User: The target is a YkuS family protein from Natranaerobiales.

Target sequence: MKKVALEEELNFLRETLRENGYTPVSIDTDDMVSAAIITGRDENMMNIQDVEQAVPVIDARGMDERQIIQELDNRIS

Starting antibody Fv, numbered sequentially along each chain: VH: EVQLVESGGGLIQPGGSLRLSCAASGFRIILFPMSWVRQAPGKGLEWVSVISSSGATAYADSVKGRFTISRDNSKNTLYLQMSSLRAEDTAVYYCARLRTTPKDYWGQGTMVTVSS VL: DIQMTQSPFTLSASVGDRVTITCRASQSIGSYLNWYQQKPGKAPKLLIYAATNLRSGVPSRFSGSESGTDFTLTISSLQPEDFATYYCQQLYNAPLTFGQGTKVEIK

Computed backbone of the complex, before any changes:
């Protein structure tokens, strides 16, 4: 089972993640994770050019649950 | 419990090199932007560098070309490679997870002294 | 780069006083601003995140406000433990600049 780190504000997604074969864990975890889902607050507007990520970090802003699951499936399924 | 523990500080001559380490526990550093912040004795806080979750980096102008931020995700450790050190680099260096959420974290700091 | 102009640099006050510290950003930064308290020999401690939000465990006498590019930290009734240095920091764009600091001292 692939572990997905999740910010507290997004805890409403936990059951959906489990239903789609993912194991939700806290964003503040010692566990190795396959991806993280965040609200994007801290990543907004930084003057840093993105590069390809080894562990995807998905910004949930403006996405519904289906879009979030699709992005996870695309990136780590 | 989240902890950030810096190490590698010490006394070094001008022009020398030093690598600082920051061991993290309680979260995976690959998931967050991680920063170095320094404070010269009796002076204010100065942001030094960040590495984003995607691995992108940025530097303060005062250290560009001399300092390199990096991480080893398997060891959950952040690094600052410092070269061409100058007297004005003398400071306590903090490792920090800086966020606009209540869950920022700072290490205790490690002292770097650059002196003849 | 975004400059953070913090004032005053030093503030003398008595216990019970209302204290106001300001930071002005050189351009719009939204609410991407933190306020920290620092005591000698210690790492900074977050008080206010995202300009106005009080961190859990921080006394309610601390508050933050914003208007455009002007940001204010207020201590409504200064206590003995509040004598410290205060910093703002913008987290909108790298370099993630700090204000110069405000040292709050006993009058």
């Amino acid at each position: 089972m692939k572990k997905v780190a999740l910010e507290e504000e997004l805890n409403f997604l936990r059951e959906t993640l489990r239903e789609n074969g993912y194991t939700p864990v806290s964003i503040d975890t010692d566990d190795m994770v396959s991806a993280a889902i965040i609200t994007g607050r801290d990543e907004n507007m930084m003057n840093i050019q993105d590069v390809e990520q080894a562990v995807p970090v998905i910004d949930a802003r403006g996405m519904d649950e289906r879009q979030i699951i699709q992005e996870l499936d695309n990136r780590i399924s | 419990e989240v902890q950030l523990v810096e190490s590698g500080g010490g006394l070094i001559q001008p022009g020398g090199s030093l690598r600082l380490s920051c061991a993290a526990s309680g979260f995976r550093i690959i998931l967050f932007p991680m920063s170095w912040v320094r404070q010269a004795p009796g002076k204010g806080l100065e942001w030094v560098s960040v590495i984003s979750s995607s691995g992108a980096t940025a530097y303060a102008d005062s250290v560009k070309g001399r300092f390199t931020i990096s991480r080893d995700n398997s060891k959950n450790t952040l690094y600052l490679q410092m070269s061409s050190l100058r007297a004005e680099d003398t400071a306590v260096y903090y490792c920090a997870r800086l966020r606009t959420t209540p869950k920022d974290y700072w290490g205790q700091g490690t002292m770097v002294t650059v002196s003849s | 780069d975004i400059q953070m102009t913090q004032s005053p640099f030093t503030l003398s006050a008595s216990v019970g006083d209302r204290v106001t510290i300001t930071c002005r950003a050189s351009q719009s930064i939204g609410s991407y601003l933190n306020w920290y308290q620092q005591k000698p020999g210690k790492a900074p401690k977050l008080l206010i995140y995202a300009a106005t939000n009080l961190r859990s465990g921080v006394p309610s006498r601390f508050s933050g406000s914003e208007s455009g590019t002007d940001f204010t930290l207020t201590i409504s009734s200064l206590q003995p433990e509040d004598f410290a240095t205060y910093y703002c920091q913008q987290l909108y764009n790298a370099p993630l600049t700090f204000g110069q600091g405000t040292k709050v001292e006993i009058k």

Model: All structures and outcomes described here are computed predictions, unverified by measurement.

User: Which way does affinity move with heavy-chain leucine 31 to methionine, serine 52 to leucine and threonine 101 to tryptophan?

Model: Downward, by prediction. Originally, Leu31 rests against target Val33 and Ala36, Ser52 has no lasting contact, and Thr101 grazes target Arg41. The variant cannot be placed reliably on the target, so no single substitution can be blamed.

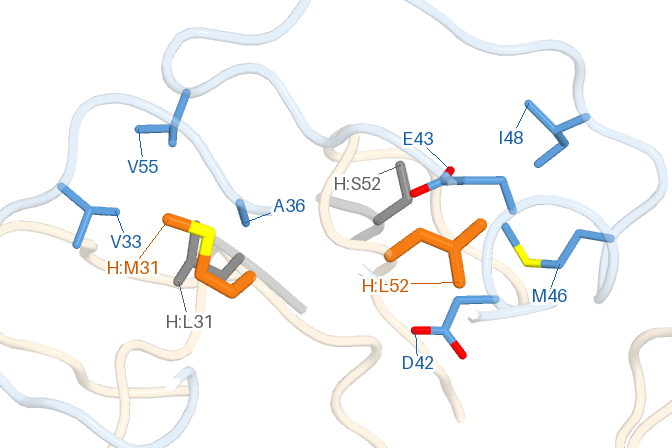
Heavy-chain leucine 31 to methionine and serine 52 to leucine, with old side chains gray, new ones orange, and target residues, including Val33, Ala36 and Met46, blue. Dashes in these pictures mark polar contacts in a single prediction; the text counts only contacts that most of the models share.

User: Is light-chain serine 31 to asparagine harmful or helpful to the complex?

Model: Neither; it is predicted to be roughly neutral. Unlike serine, Asn31 hydrogen-bonds to target Arg41, which also gains bonds from heavy-chain Thr100 and light-chain Tyr32. Lost packing against target Asp42, Ile48 and Val55 may offset those gains.

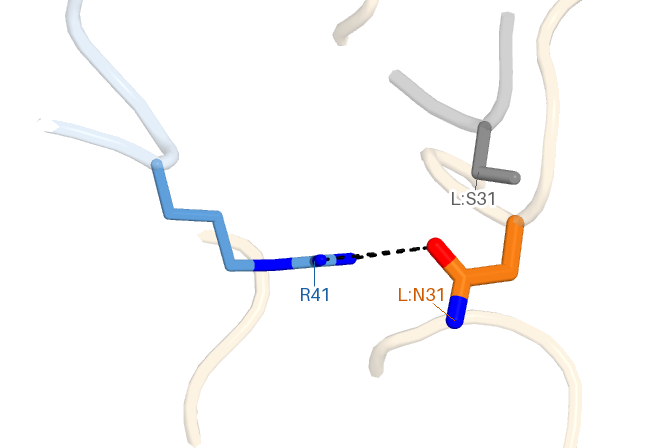
Light-chain serine 31 to asparagine, beside target Arg41.

User: Is heavy-chain alanine 58 to valine likely to hurt the interaction?

Model: No, predicted binding stays about the same. Alanine brushes target Ile48 and valine brushes target Met46, so the extra bulk apparently finds little to grip.

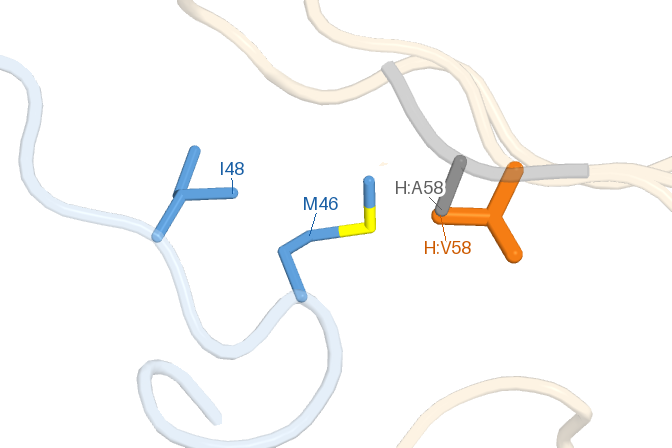
Heavy-chain alanine 58 to valine, with target Met46 and Ile48.

User: How should light-chain tyrosine 32 to glycine rank against the working design?

Model: Level with it in predicted binding. In CDR-L1, Tyr32 lies against target Arg41 and Asn44 and hydrogen-bonds to the latter. Glycine gives up these contacts, suggesting that they contribute little here.

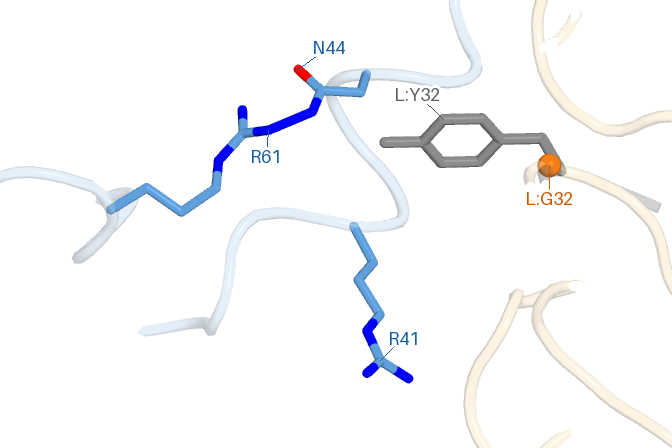
Light-chain tyrosine 32 to glycine, with target Arg41, Asn44 and Arg61.

User: Where does affinity go with heavy-chain arginine 97 to lysine?

Model: It is predicted to fall. Arg97 in CDR-H3 forms a salt bridge with target Asp28, whereas the lysine variant has no dependable bound arrangement. Both are positive, so arginine's reach or its forked hydrogen-bonding group may matter.

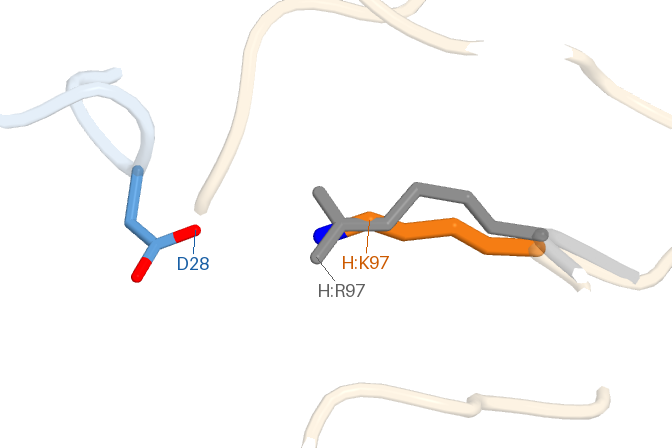
Heavy-chain arginine 97 to lysine, beside target Asp28.

User: Is heavy-chain lysine 103 to glutamate, with light-chain leucine 91 to valine and asparagine 93 to threonine, harmful or helpful?

Model: Roughly neutral in the predictions, so the starting sequence remains the working design. Glu103 loses lysine's salt bridges to target Glu8 and Asp28, and heavy-chain Tyr105 and light-chain Tyr32 also lose contacts. In CDR-L3, position 91 stays marginal, while Thr93 packs against and hydrogen-bonds to target Asn47, possibly compensating.

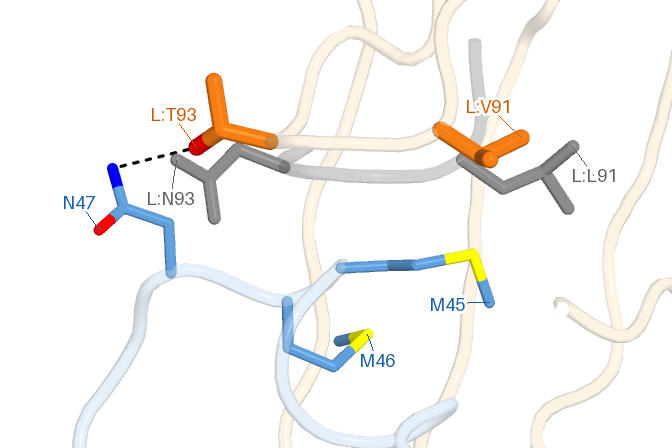
Light-chain asparagine 93 to threonine and leucine 91 to valine, with target Met45, Met46 and Asn47.

User: Would heavy-chain phenylalanine 32 to leucine and threonine 101 to aspartate, with light-chain asparagine 93 to serine, hurt the interaction?

Model: No, they are predicted to help, and this becomes the working design. Leu32 in CDR-H1 keeps phenylalanine's contact with target Ile27. Asp101 turns a glancing contact with target Arg41 into a salt bridge, though it sits near the negative target Glu7 and Asp42. Ser93 only skims target Asn44.

Elsewhere, heavy-chain Leu31 reaches target Ile27 and heavy-chain Ser53 engages target Glu43 and Val57, while some contacts with target Asp28, Asp42 and Asn44 disappear. This variant alone cannot apportion the credit.

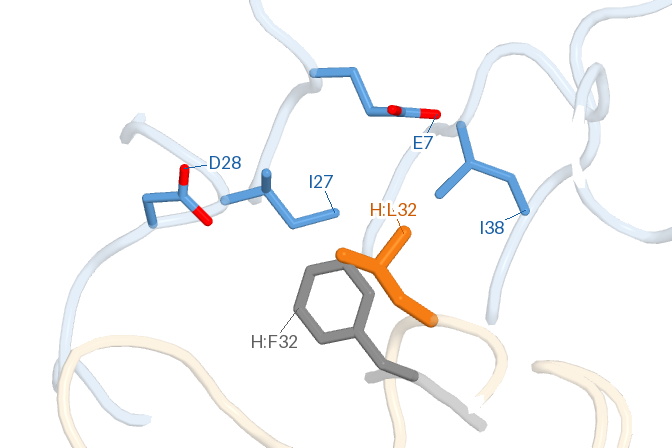
Heavy-chain phenylalanine 32 to leucine, with target Glu7, Ile27, Asp28 and Ile38.

User: How does changing heavy-chain leucine 32 back to phenylalanine rank?

Model: Far below the working design in predicted binding. Leucine sits against target Ile27, but with phenylalanine no convincing complex emerges. This isolates leucine's value. The ring fits in the starting design, so perhaps the revised interface has less room for it.

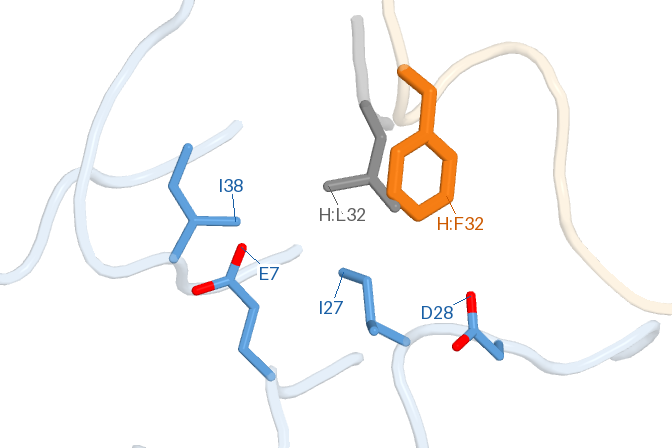
Heavy-chain leucine 32 to phenylalanine, with target Ile27 and Ile38.

User: Which way does affinity move with heavy-chain isoleucine 30 to valine, arginine 97 to lysine and aspartate 101 to asparagine?

Model: Sharply downward, as modelled. Beforehand, Ile30 touches target Val55, while Arg97 and Asp101 pair with target Asp28 and Arg41. The variant's placement is uncertain. Lys97 is already unfavorable alone, but the other substitutions may contribute.

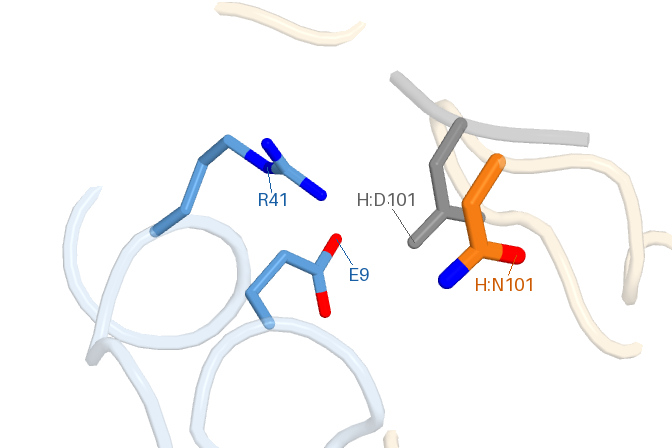
Heavy-chain aspartate 101 to asparagine, with target Glu9 and Arg41.

User: Is heavy-chain arginine 28 to asparagine harmful or helpful?

Model: Very harmful, by prediction. Arg28 in CDR-H1 lies along target Asp30 and Asp31, and the variant lacks a reliable binding arrangement. A long, positive side chain plausibly suits this acidic loop better than a short, neutral one.

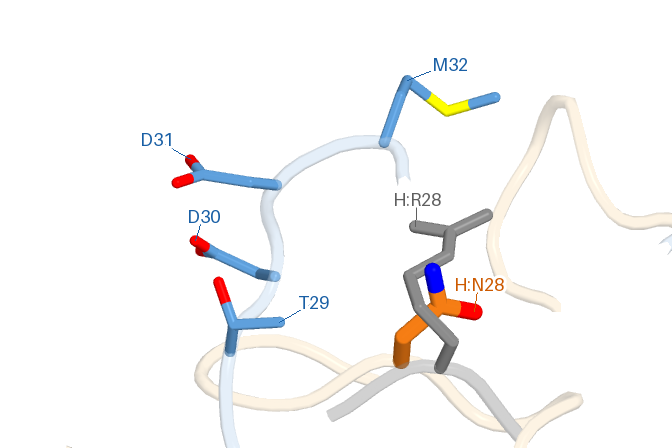
Heavy-chain arginine 28 to asparagine, beside target Thr29, Asp30, Asp31 and Met32.

User: Is heavy-chain isoleucine 29 to valine likely to hurt?

Model: No, it is expected to help, and it joins the working design. Neither side chain makes lasting contact with the target, but heavy-chain Ser52 now packs against target Met46. The smaller residue may let the loops settle differently, though the contacts offer no direct explanation.

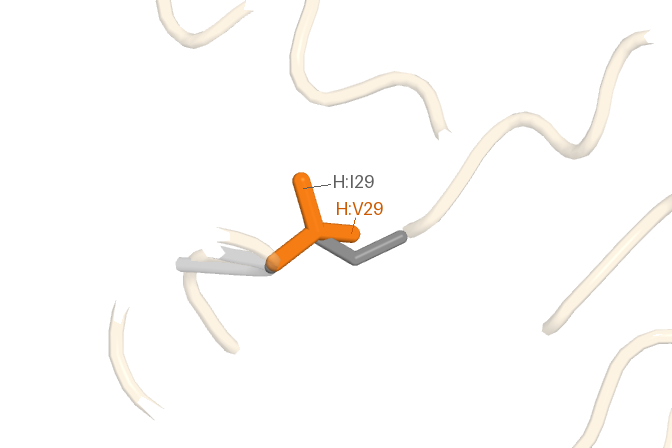
Heavy-chain isoleucine 29 to valine, with no target residue close enough to draw.

User: How should heavy-chain phenylalanine 27 to leucine, aspartate 101 to proline and lysine 103 to tyrosine rank?

Model: Far below the working design in predicted affinity. Position 27 stays peripheral. Pro101 loses the salt bridge to target Arg41, and Tyr103 loses those to target Glu8 and Asp28, although heavy-chain Tyr105 now engages that aspartate. An earlier variant tolerates losing Lys103, so that loss may not be the whole cause; proline could also distort CDR-H3.

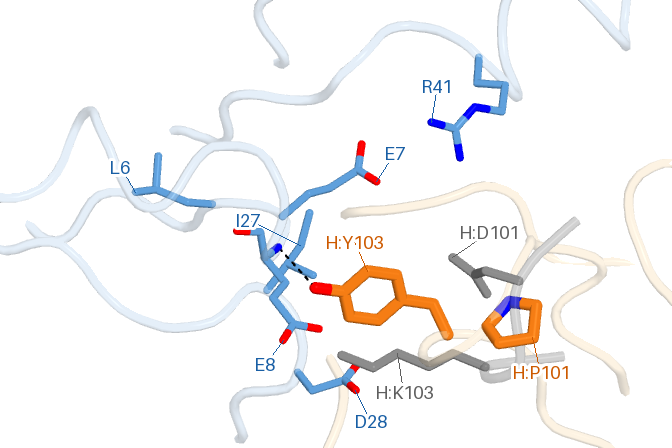
Heavy-chain lysine 103 to tyrosine and aspartate 101 to proline, with target Glu7, Glu8, Asp28 and Arg41.

User: Where does affinity go with light-chain leucine 96 to phenylalanine?

Model: Down, according to the prediction. Leu96 in CDR-L3 nestles against target Asn44, which phenylalanine only brushes. Heavy-chain Val50 and Ser52 switch from target Met46 to Met45, suggesting that the ring displaces this target loop.

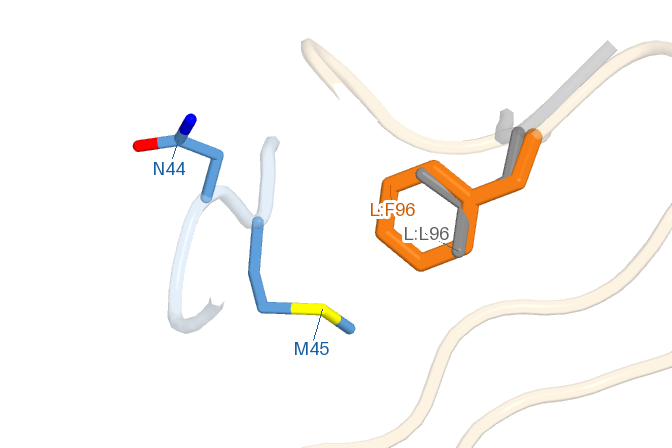
Light-chain leucine 96 to phenylalanine, with target Asn44 and Met45.

User: Does heavy-chain leucine 31 to phenylalanine harm or help the complex?

Model: It is predicted to harm it greatly. Phenylalanine keeps leucine's contacts with target Ile27, Val33 and Ala36 and adds Ala5. However, heavy-chain Arg28, Ser53 and Arg71 lose contacts with target Asp30, Val57 and Gln53, respectively. The larger group may fill the hydrophobic patch at its neighbors' expense.

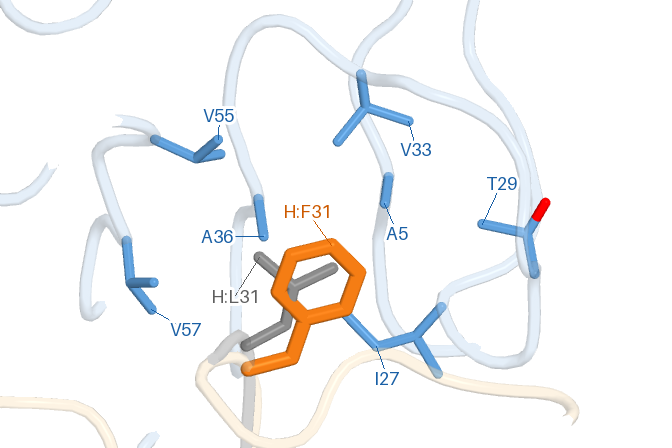
Heavy-chain leucine 31 to phenylalanine, among target Ala5, Ile27, Val33 and Ala36.

User: With heavy-chain Val29 now present, is heavy-chain leucine 32 to phenylalanine likely to hurt?

Model: Yes, severely, in the prediction. Leucine's packing against target Ile27 again gives way to an uncertain complex, reinforcing the preference for leucine here.

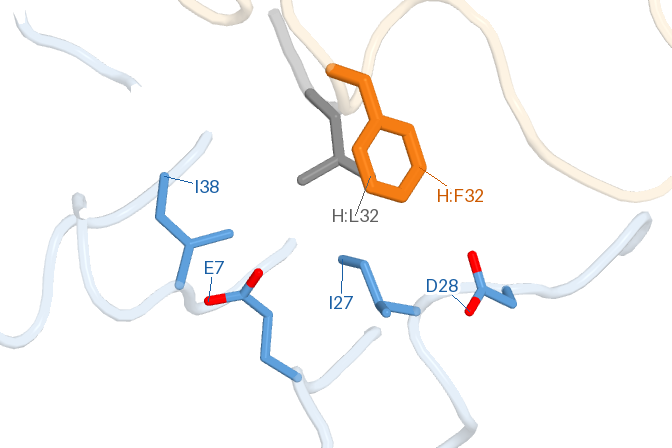
Heavy-chain leucine 32 to phenylalanine, with target Glu7, Ile27, Asp28 and Ile38.

User: How does the variant with heavy-chain isoleucine 30 to arginine, heavy-chain alanine 58 to arginine and light-chain serine 93 to arginine rank?

Model: Far below the working design in modelled binding. Ile30 rests on target Val55, Ala58 grazes target Met46, and Ser93 skims target Asn44 and Met45. The variant has no trustworthy placement. Long, charged side chains may suit these largely nonpolar spots poorly, but their separate effects are unknown.

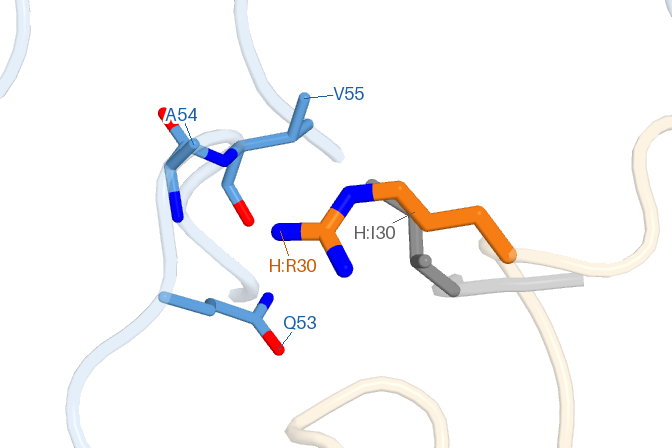
Heavy-chain isoleucine 30 to arginine, with target Gln53, Ala54 and Val55.

User: Which way does affinity move with light-chain serine 31 to asparagine, tyrosine 92 to phenylalanine and serine 93 to threonine?

Model: Upward, by prediction, and all three are carried forward. Asn31 adds a hydrogen bond to target Arg41. Phe92 keeps tyrosine's packing against target Met45 without its backbone hydrogen bond, and Thr93 packs against that methionine where serine only skims it. Threonine's extra methyl group may help, and Asn31 alone is neutral in the starting design, but the credit belongs to the combination.

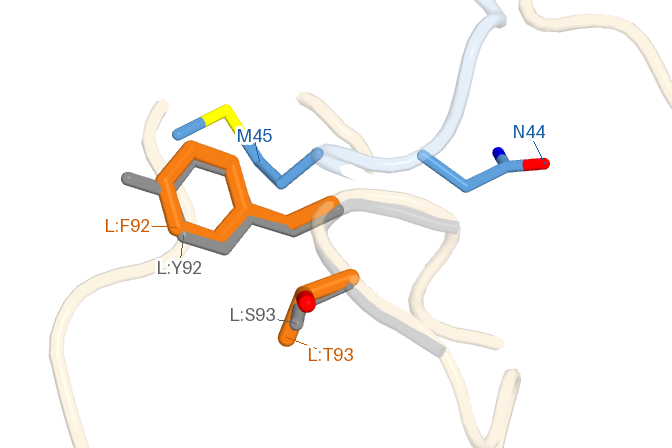
Light-chain tyrosine 92 to phenylalanine and serine 93 to threonine, with target Asn44 and Met45.

User: Which design is best overall?

Model: This last variant, which has a confidently modelled interface and is predicted to bind far better than the start. It carries heavy-chain Val29, Leu32 and Asp101, and light-chain Asn31, Phe92 and Thr93.

Final sequence: VH: EVQLVESGGGLIQPGGSLRLSCAASGFRVILLPMSWVRQAPGKGLEWVSVISSSGATAYADSVKGRFTISRDNSKNTLYLQMSSLRAEDTAVYYCARLRTDPKDYWGQGTMVTVSS VL: DIQMTQSPFTLSASVGDRVTITCRASQSIGNYLNWYQQKPGKAPKLLIYAATNLRSGVPSRFSGSESGTDFTLTISSLQPEDFATYYCQQLFTAPLTFGQGTKVEIK

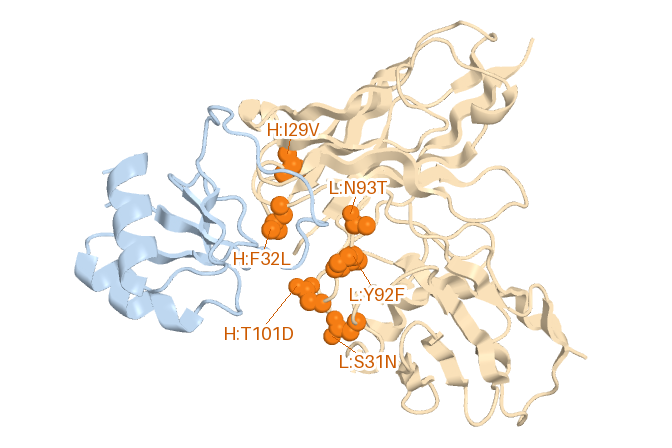
The final complex, with the target pale blue, the binder pale orange, and side chains that differ from the start as orange spheres.

User: What does this target want from a binder?

Model: The predictions favor medium-sized aliphatic side chains at heavy-chain 30 to 32, against target Ile27, Val33, Ala36 and Val55, with valine next door at heavy-chain 29. For the target's acidic loop, they favor heavy-chain Arg28 and Arg97. Heavy-chain Arg99 and Lys103 add salt bridges, though the first is untested and the second is replaceable in one combination.

Along target Arg41 to Met46, the favored design offers polar partners to the arginine and packing to the methionines, through light-chain Phe92 and Thr93 and heavy-chain Val50 and Ser52.

The predictions discourage phenylalanine at heavy-chain 31 or 32 or light-chain 96, lysine at heavy-chain 97, asparagine at heavy-chain 28, and adding several arginines beside nonpolar target residues.